Student: A tyrosine on one of the target's strands lies beneath the binder's third helix. How do edits around it and further afield fare? The target is a DUF4242 domain-containing protein from Streptomycetaceae: MYLTKTTVDTPGAAPQSARELHRHLLCSRAGTDCLQHARIDVHEGFVVFNLYVQARDLLDAARVAEQLCCRTMAGAGTCPSWAVRSTEVGP

The starting design is a 91-residue minibinder: SSKKLSKLEKVKIIKEKLKELKKLLKAKGYKTKNVDKGIKRLDKAEKKGEDKKIDERAINYALYEASQQVQGIDDDEIDEKVNKAIDVIFN

The predicted pose of the binder on its target:
């Protein structure tokens, strides 16, 4: 199990609800994502996704986590200008 | 200038942060069973003695248990404690 941190810039977005984003994230899961848990930390101008992902290696964990974050941001529709700043994988 | 923490240093710091989280949860009347599991896993990892033999997956599982414990709790102080514990991995 890997812990990932994806930071997404949300320029000019209205205030976002972490609970609503979390709901969208769970709805955006693919069966192959193997998401174990998620925490979302909303800041002014950016959002941090801390995702616990079951994956075979570090690169796959990063790919799965970032793709899920992108689907979540696209599906939520609260910020049309969102962009991924970074994805980091813990040990 | 931030330095990379050793595995043993990460285990010790995160364990202390989870003990602080446990105290906070108890003070607010919440259960702590998942946090106790996390602390126990970190205790086992610490007892390996050699930094190279420490399995960093114990950290991921401990943080997973802490995140599970606080799921659904809407409390900024609790959120800050958990987020600061997670940040140790990425520093």
């Amino acid at each position: 199990m890997y812990l990932t941190k994806t930071t997404v810039d949300t320029p000019g977005a209205a205030p976002q609800s972490a609970r609503e984003l979390h709901r969208h994230l769970l709805c955006s899961r693919a069966g192959t994502d193997c998401l174990q848990h998620a925490r979302i930390d909303v800041h002014e101008g950016f959002v941090v996704f801390n995702l616990y992902v079951q994956a075979r290696d570090l690169l796959d964990a990063a790919r799965v986590a970032e793709q899920l974050c992108c689907r979540t941001m696209a599906g939520a529709g609260t910020c049309p200008s969102w962009a991924v700043r970074s994805t980091e994988v813990g040990p | 200038s931030s330095k990379k923490l050793s595995k043993l240093e990460k285990v010790k710091i995160i364990k202390e942060k989870l003990k602080e989280l446990k105290k906070l949860l108890k003070a607010k009347g919440y259960k702590t069973k998942n946090v106790d599991k996390g602390i126990k896993r970190l205790d086992k990892a610490e007892k390996k003695g050699e930094d190279k033999k420490i399995d960093e997956r114990a950290i991921n599982y401990a943080l997973y248990e802490a995140s599970q414990q606080v799921q659904g709790i809407d409390d900024d102080e609790i959120d800050e404690k958990v987020n600061k514990a997670i940040d140790v991995i990425f520093n």

Tutor: That is the target's Tyr52, in a site covered by binder helices 3 and 4. All structures and binding outcomes here are computed, not measured. Each edit is made to the best binder so far, the parent, and compared with it.

Student: Asp87, in helix 4, grazes target Lys5. Is Asp87Glu enhancing, neutral or detrimental for affinity?

Tutor: Enhancing, by prediction, so it carries forward. The longer side chain puts its negative charge near target Asp41, which would ordinarily be unfavorable. The contacts don't explain this gain.

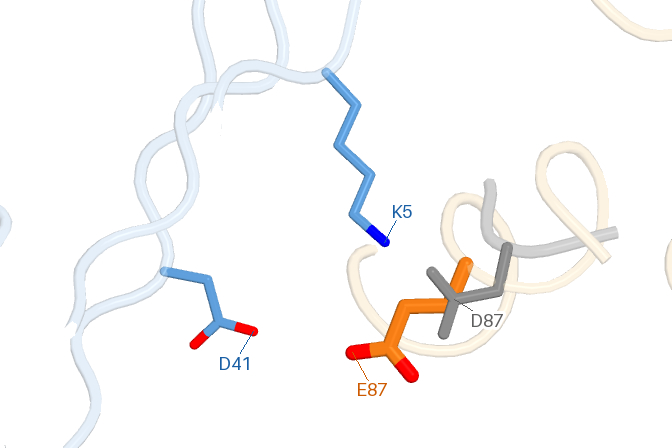
Asp87Glu, with the old side chain gray, the new one orange, and target Lys5 and Asp41 blue. The close-ups each come from a single predicted structure, whose polar contacts are dashed; only those that persist from model to model count as bonds in the text.

Student: Phe90, in helix 4, rests against target Leu3, Thr4, Lys5, Glu88 and Val89. Does Phe90Tyr hold on as well?

Tutor: No, it is predicted to hold less well, and its placement is uncertain. The added hydroxyl may lack room or a hydrogen-bond partner among these strand residues.

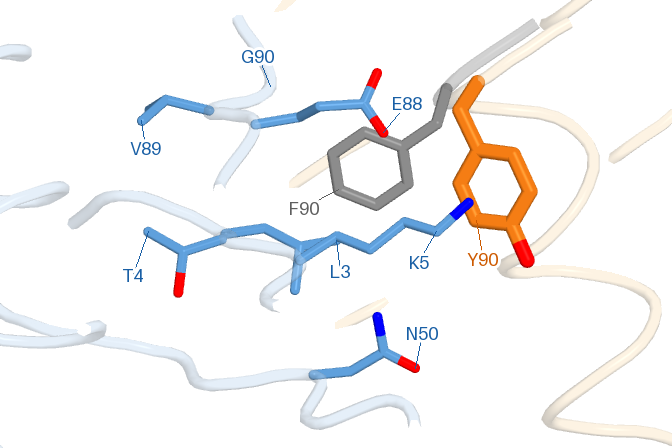
Phe90Tyr overlaid on the parent's pose, with target Leu3, Lys5 and Val89.

Student: Ser67, in helix 3, touches target His37 and hydrogen-bonds to Tyr52. If built, would Ser67Tyr beat the parent?

Tutor: Probably not; it is expected to fall far short. No reliable binding arrangement emerges. An aromatic ring is probably too bulky where serine approaches the target so closely.

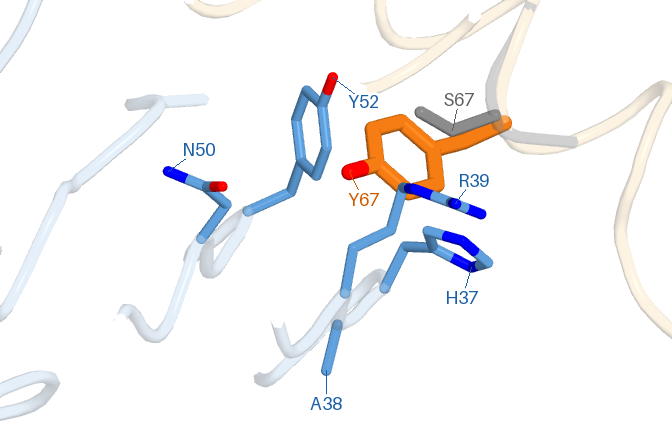
Ser67Tyr overlaid on the parent's pose, with target His37, Arg39 and Tyr52.

Student: Tyr64, in helix 3, leans on target Met1 and Tyr52. Is Tyr64Trp harmful or helpful?

Tutor: Harmful, the predictions suggest. The binder can't be placed with confidence, perhaps because the broader double ring fits poorly between those residues.

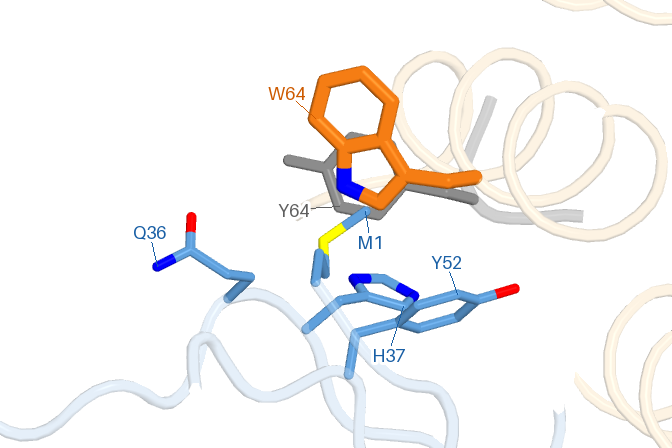
Tyr64Trp beside target Met1, Gln36, His37 and Tyr52.

Student: Ser67Val replaces the serine that meets target His37 and bonds to Tyr52. Does it gain affinity?

Tutor: No, predicted affinity falls, and the pose is unresolved. Valine lacks the hydroxyl and adds a branch, so either lost hydrogen bonding or crowding could be responsible.

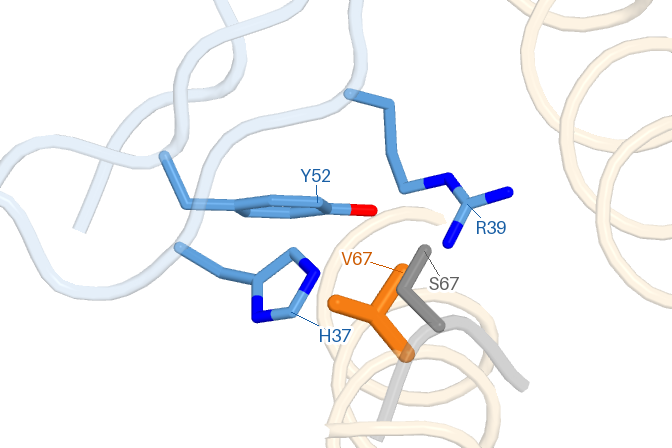
Ser67Val beside target His37, Arg39 and Tyr52.

Student: Asn60, in helix 3, hydrogen-bonds to the backbone of target Pro91. Would Asn60Phe make the binder better?

Tutor: Probably not; predicted binding looks about unchanged, so the parent stays. The ring contacts target Met1, Tyr2, Leu3 and Tyr52, but hydrogen bonds from binder Ser67 to target Tyr52 and binder Gln68 to target His37 disappear. Gains and losses may cancel.

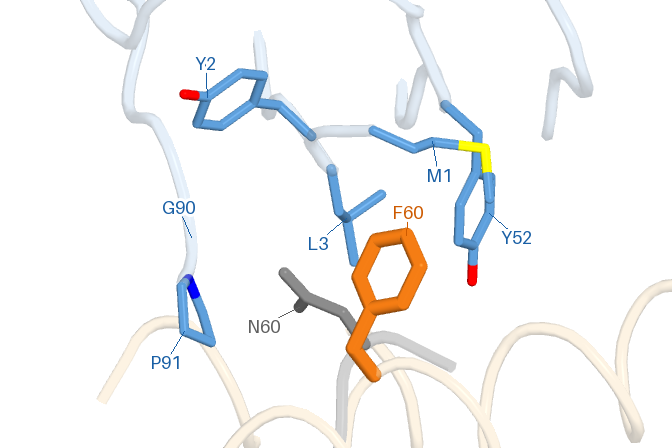
Asn60Phe among target Met1, Tyr2, Leu3, Tyr52 and Pro91.

Student: Leu63, in helix 3, hydrogen-bonds through its backbone to target Tyr52. How would you classify Leu63Lys?

Tutor: As strongly detrimental to predicted affinity, with no dependable pose. Lysine could make the same backbone bond, so the likelier problem is a charge near target Leu3 and Tyr52, or poorer packing within the binder.

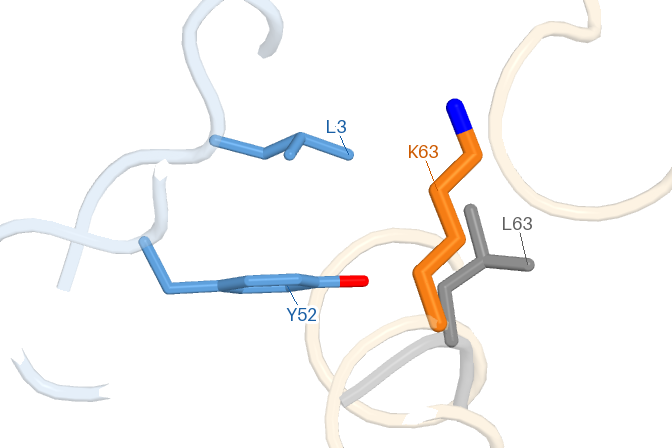
Leu63Lys overlaid on the parent's pose, with target Leu3 and Tyr52.

Student: Phe90Val replaces the ring lying across the target strands at Leu3 and Val89. Does the binder keep its grip?

Tutor: No, its modelled grip is far weaker, and its position is unclear. Valine is probably too short to span both strands.

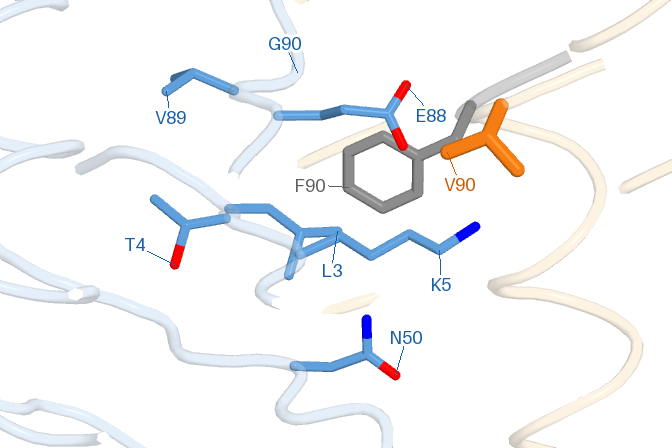
Phe90Val overlaid on the parent's pose, with target Leu3, Lys5 and Val89.

Student: Back at Leu63, with its backbone bond to target Tyr52, would Leu63Val outdo the parent?

Tutor: Most likely, yes: predicted binding improves, and this becomes the parent. Yet valine only brushes Tyr52, and binder Ser67 loses its hydrogen bond to that residue, so the contacts leave the improvement unexplained.

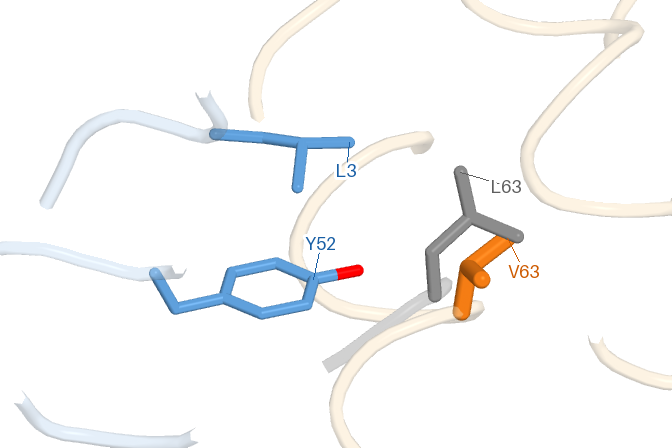
Leu63Val beside target Leu3 and Tyr52.

Student: In this parent, Phe90 covers target Leu3 through Lys5 and Glu88 through Gly90. Does Phe90Leu help or harm?

Tutor: It apparently harms predicted binding greatly, leaving no trustworthy pose. Being hydrophobic seems insufficient here; the patch probably suits a flat, nonpolar ring.

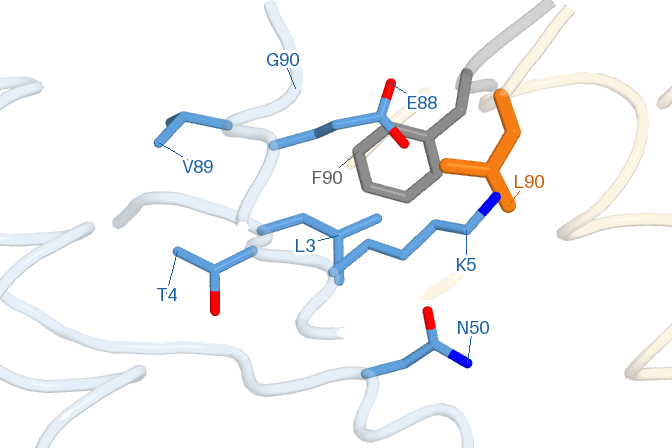
Phe90Leu overlaid on the parent's pose, with target Leu3, Lys5, Val89 and Gly90.

Student: Arg57, in helix 3, makes glancing contact with target Pro91. Does Arg57Tyr raise affinity?

Tutor: No, it lowers computed affinity. The tyrosine finds no lasting target contact, and binder Tyr61 no longer rests on target Met1. That uncompensated loss may account for the decline.

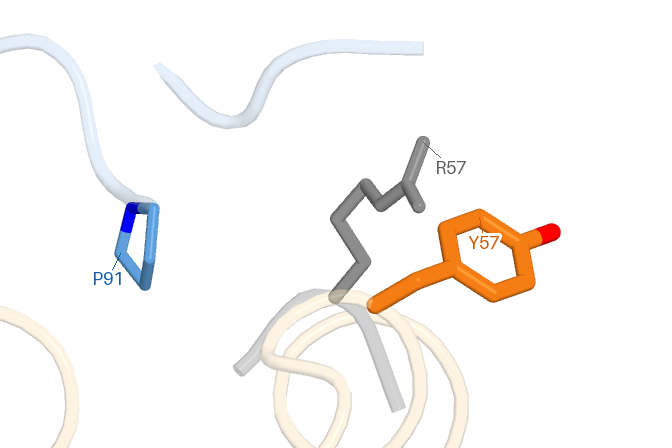
Arg57Tyr near target Pro91.

Student: Asp74, in the loop between helices 3 and 4, forms a salt bridge with target Arg19. Would Asp74Ser be an improvement?

Tutor: Probably not; it looks far worse in the predictions, with no settled binding geometry. Neutral serine cannot replace the charge pairing, which may anchor this loop.

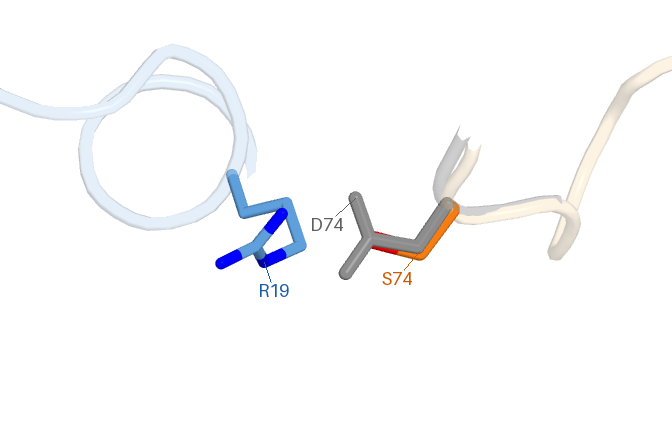
Asp74Ser overlaid on the parent's pose, with target Arg19.

Student: Binder Asn60 now bonds to the backbone of target Pro91 and, through its own backbone, to Tyr52. Is Asn60Val enhancing, neutral or detrimental?

Tutor: Strongly enhancing, by prediction, and it joins the parent. Valine keeps the backbone bond to Tyr52 and nestles against Tyr52 and Pro91, while binder Ser67 gains a hydrogen bond to target His37. A compact nonpolar group may fill this space without the disruption seen with phenylalanine.

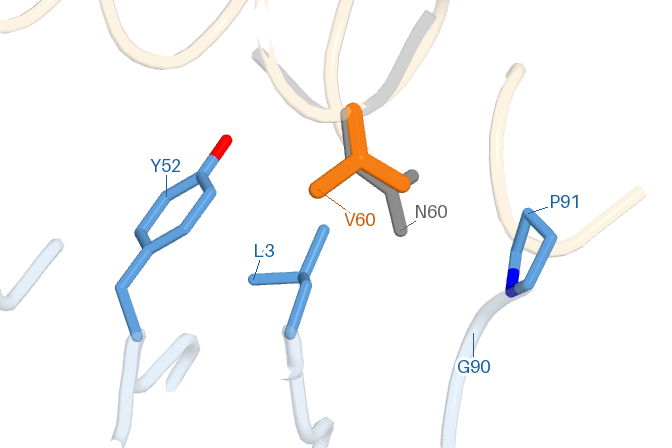
Asn60Val among target Leu3, Tyr52, Gly90 and Pro91.

Student: Binder Tyr64 contacts target Met1, His37 and Tyr52, with a backbone bond to Tyr52. Does Tyr64Ala hold on equally well?

Tutor: No, it is expected to hold less well. Alanine keeps the Tyr52 interactions but cannot reach Met1 or His37, and binder Val60 loses its backbone bond to Tyr52. A methyl group probably covers too little surface.

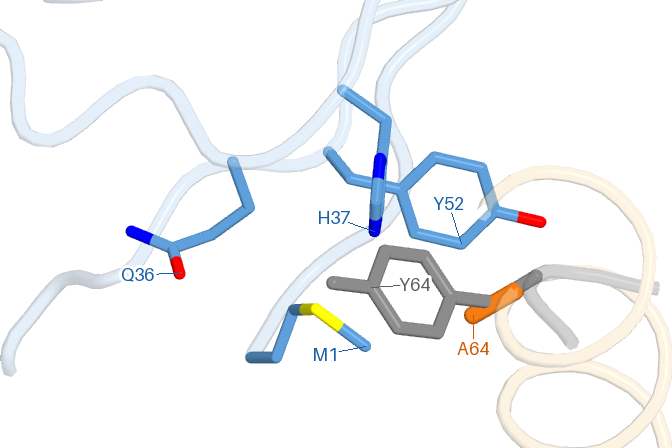
Tyr64Ala beside target Met1, Gln36, His37 and Tyr52.

Student: Binder Val63 only skims target Tyr52. Would Val63Leu, restoring the original residue, beat the parent?

Tutor: Most likely, yes; computed binding improves, and leucine is kept. It lies against Tyr52 and bonds to it through its backbone. Binder Val60 gains contact with target Met1 and Leu3, and binder Tyr64 with target Gln36, although binder Arg57, Val60 and Ser67 lose hydrogen bonds. Since valine wins alongside Asn60 and leucine alongside Val60, the preference may depend on this neighbor one helical turn away.

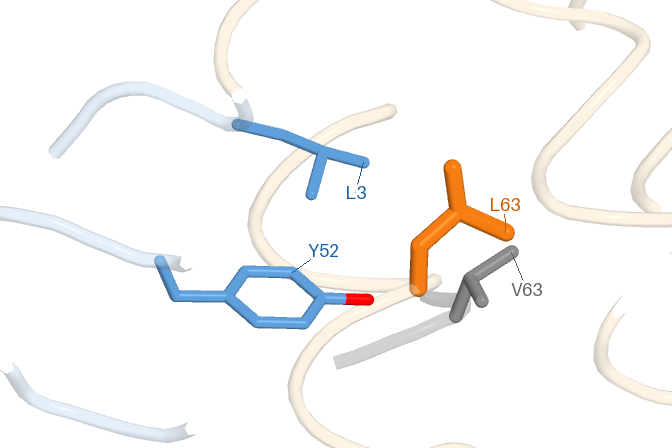
Val63Leu beside target Leu3 and Tyr52.

Student: Ile89, in helix 4, sits against target Gly90 and Pro91. Is Ile89Leu harmful or helpful?

Tutor: Neither, apparently: predicted binding is similar, so isoleucine stays. Leucine trades Pro91 for target Leu3. Binder Arg57 picks up Pro91, while binder Phe90 loses target Gly90. It looks like an even exchange.

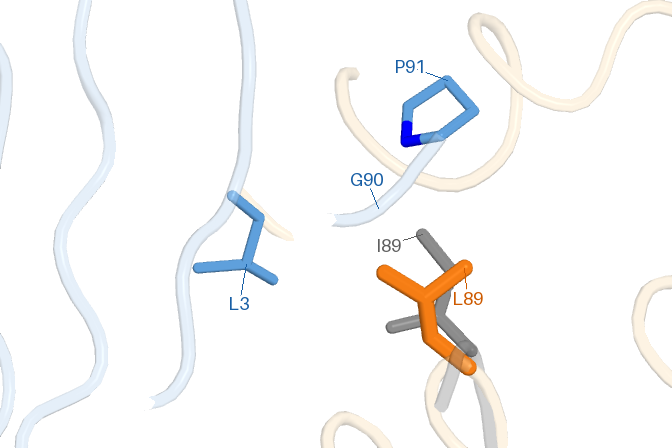
Ile89Leu beside target Leu3, Gly90 and Pro91.

Student: Binder Tyr64 now touches target Met1, Gln36, His37 and Tyr52. Is Tyr64Leu a gain-of-affinity edit?

Tutor: No, modelled affinity is about unchanged, and the parent stands. Leucine retains His37 and Tyr52, binder Gln68 gains contact with target His37, and binder Phe90 loses target Gly90. Given the alanine and tryptophan results, suitable bulk may matter more than aromaticity.

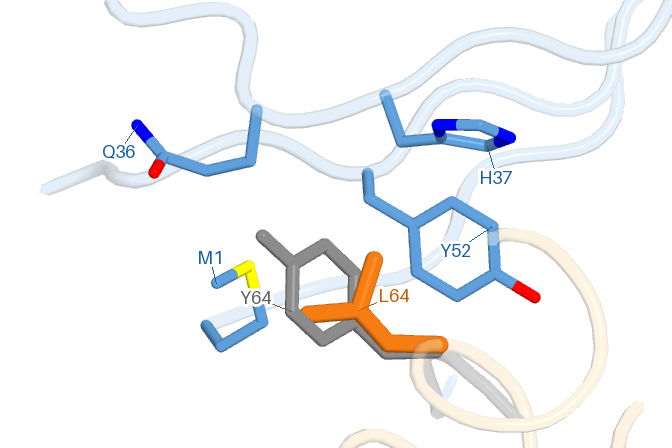
Tyr64Leu beside target Met1, Gln36, His37 and Tyr52.

Student: Which design is best overall?

Tutor: Asn60Val/Asp87Glu, which has a confidently modelled interface and is predicted to bind far better than the start: SSKKLSKLEKVKIIKEKLKELKKLLKAKGYKTKNVDKGIKRLDKAEKKGEDKKIDERAIVYALYEASQQVQGIDDDEIDEKVNKAIEVIFN

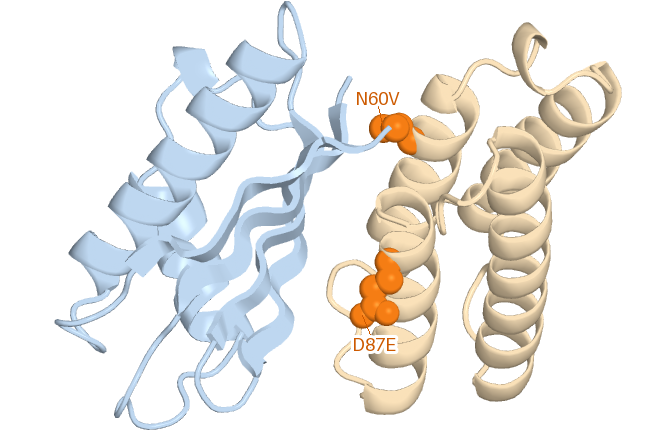
The final complex, with the target pale blue, the binder pale orange and the Asn60Val/Asp87Glu side chains as orange spheres.

Student: So what does this target want from a binder?

Tutor: The predictions favor phenylalanine at binder position 90, across the target's strands, and aspartate at 74, paired with target Arg19. Around target Tyr52, they favor compact, nonpolar valine at binder position 60, leucine at 63 once that valine is present, tyrosine or leucine at 64, and small, polar serine at 67.

In helix 4, isoleucine and leucine serve about equally at 89, and glutamate is preferred at 87 for unclear reasons. Binder Asp79 pairs with target Arg39, and binder Asn83 bonds to target Arg39 and Asp41, though no trial tests them.

The predictions argue against tyrosine, valine or leucine at 90, serine at 74, lysine at 63, tyrosine or valine at 67, alanine or tryptophan at 64, and tyrosine at 57.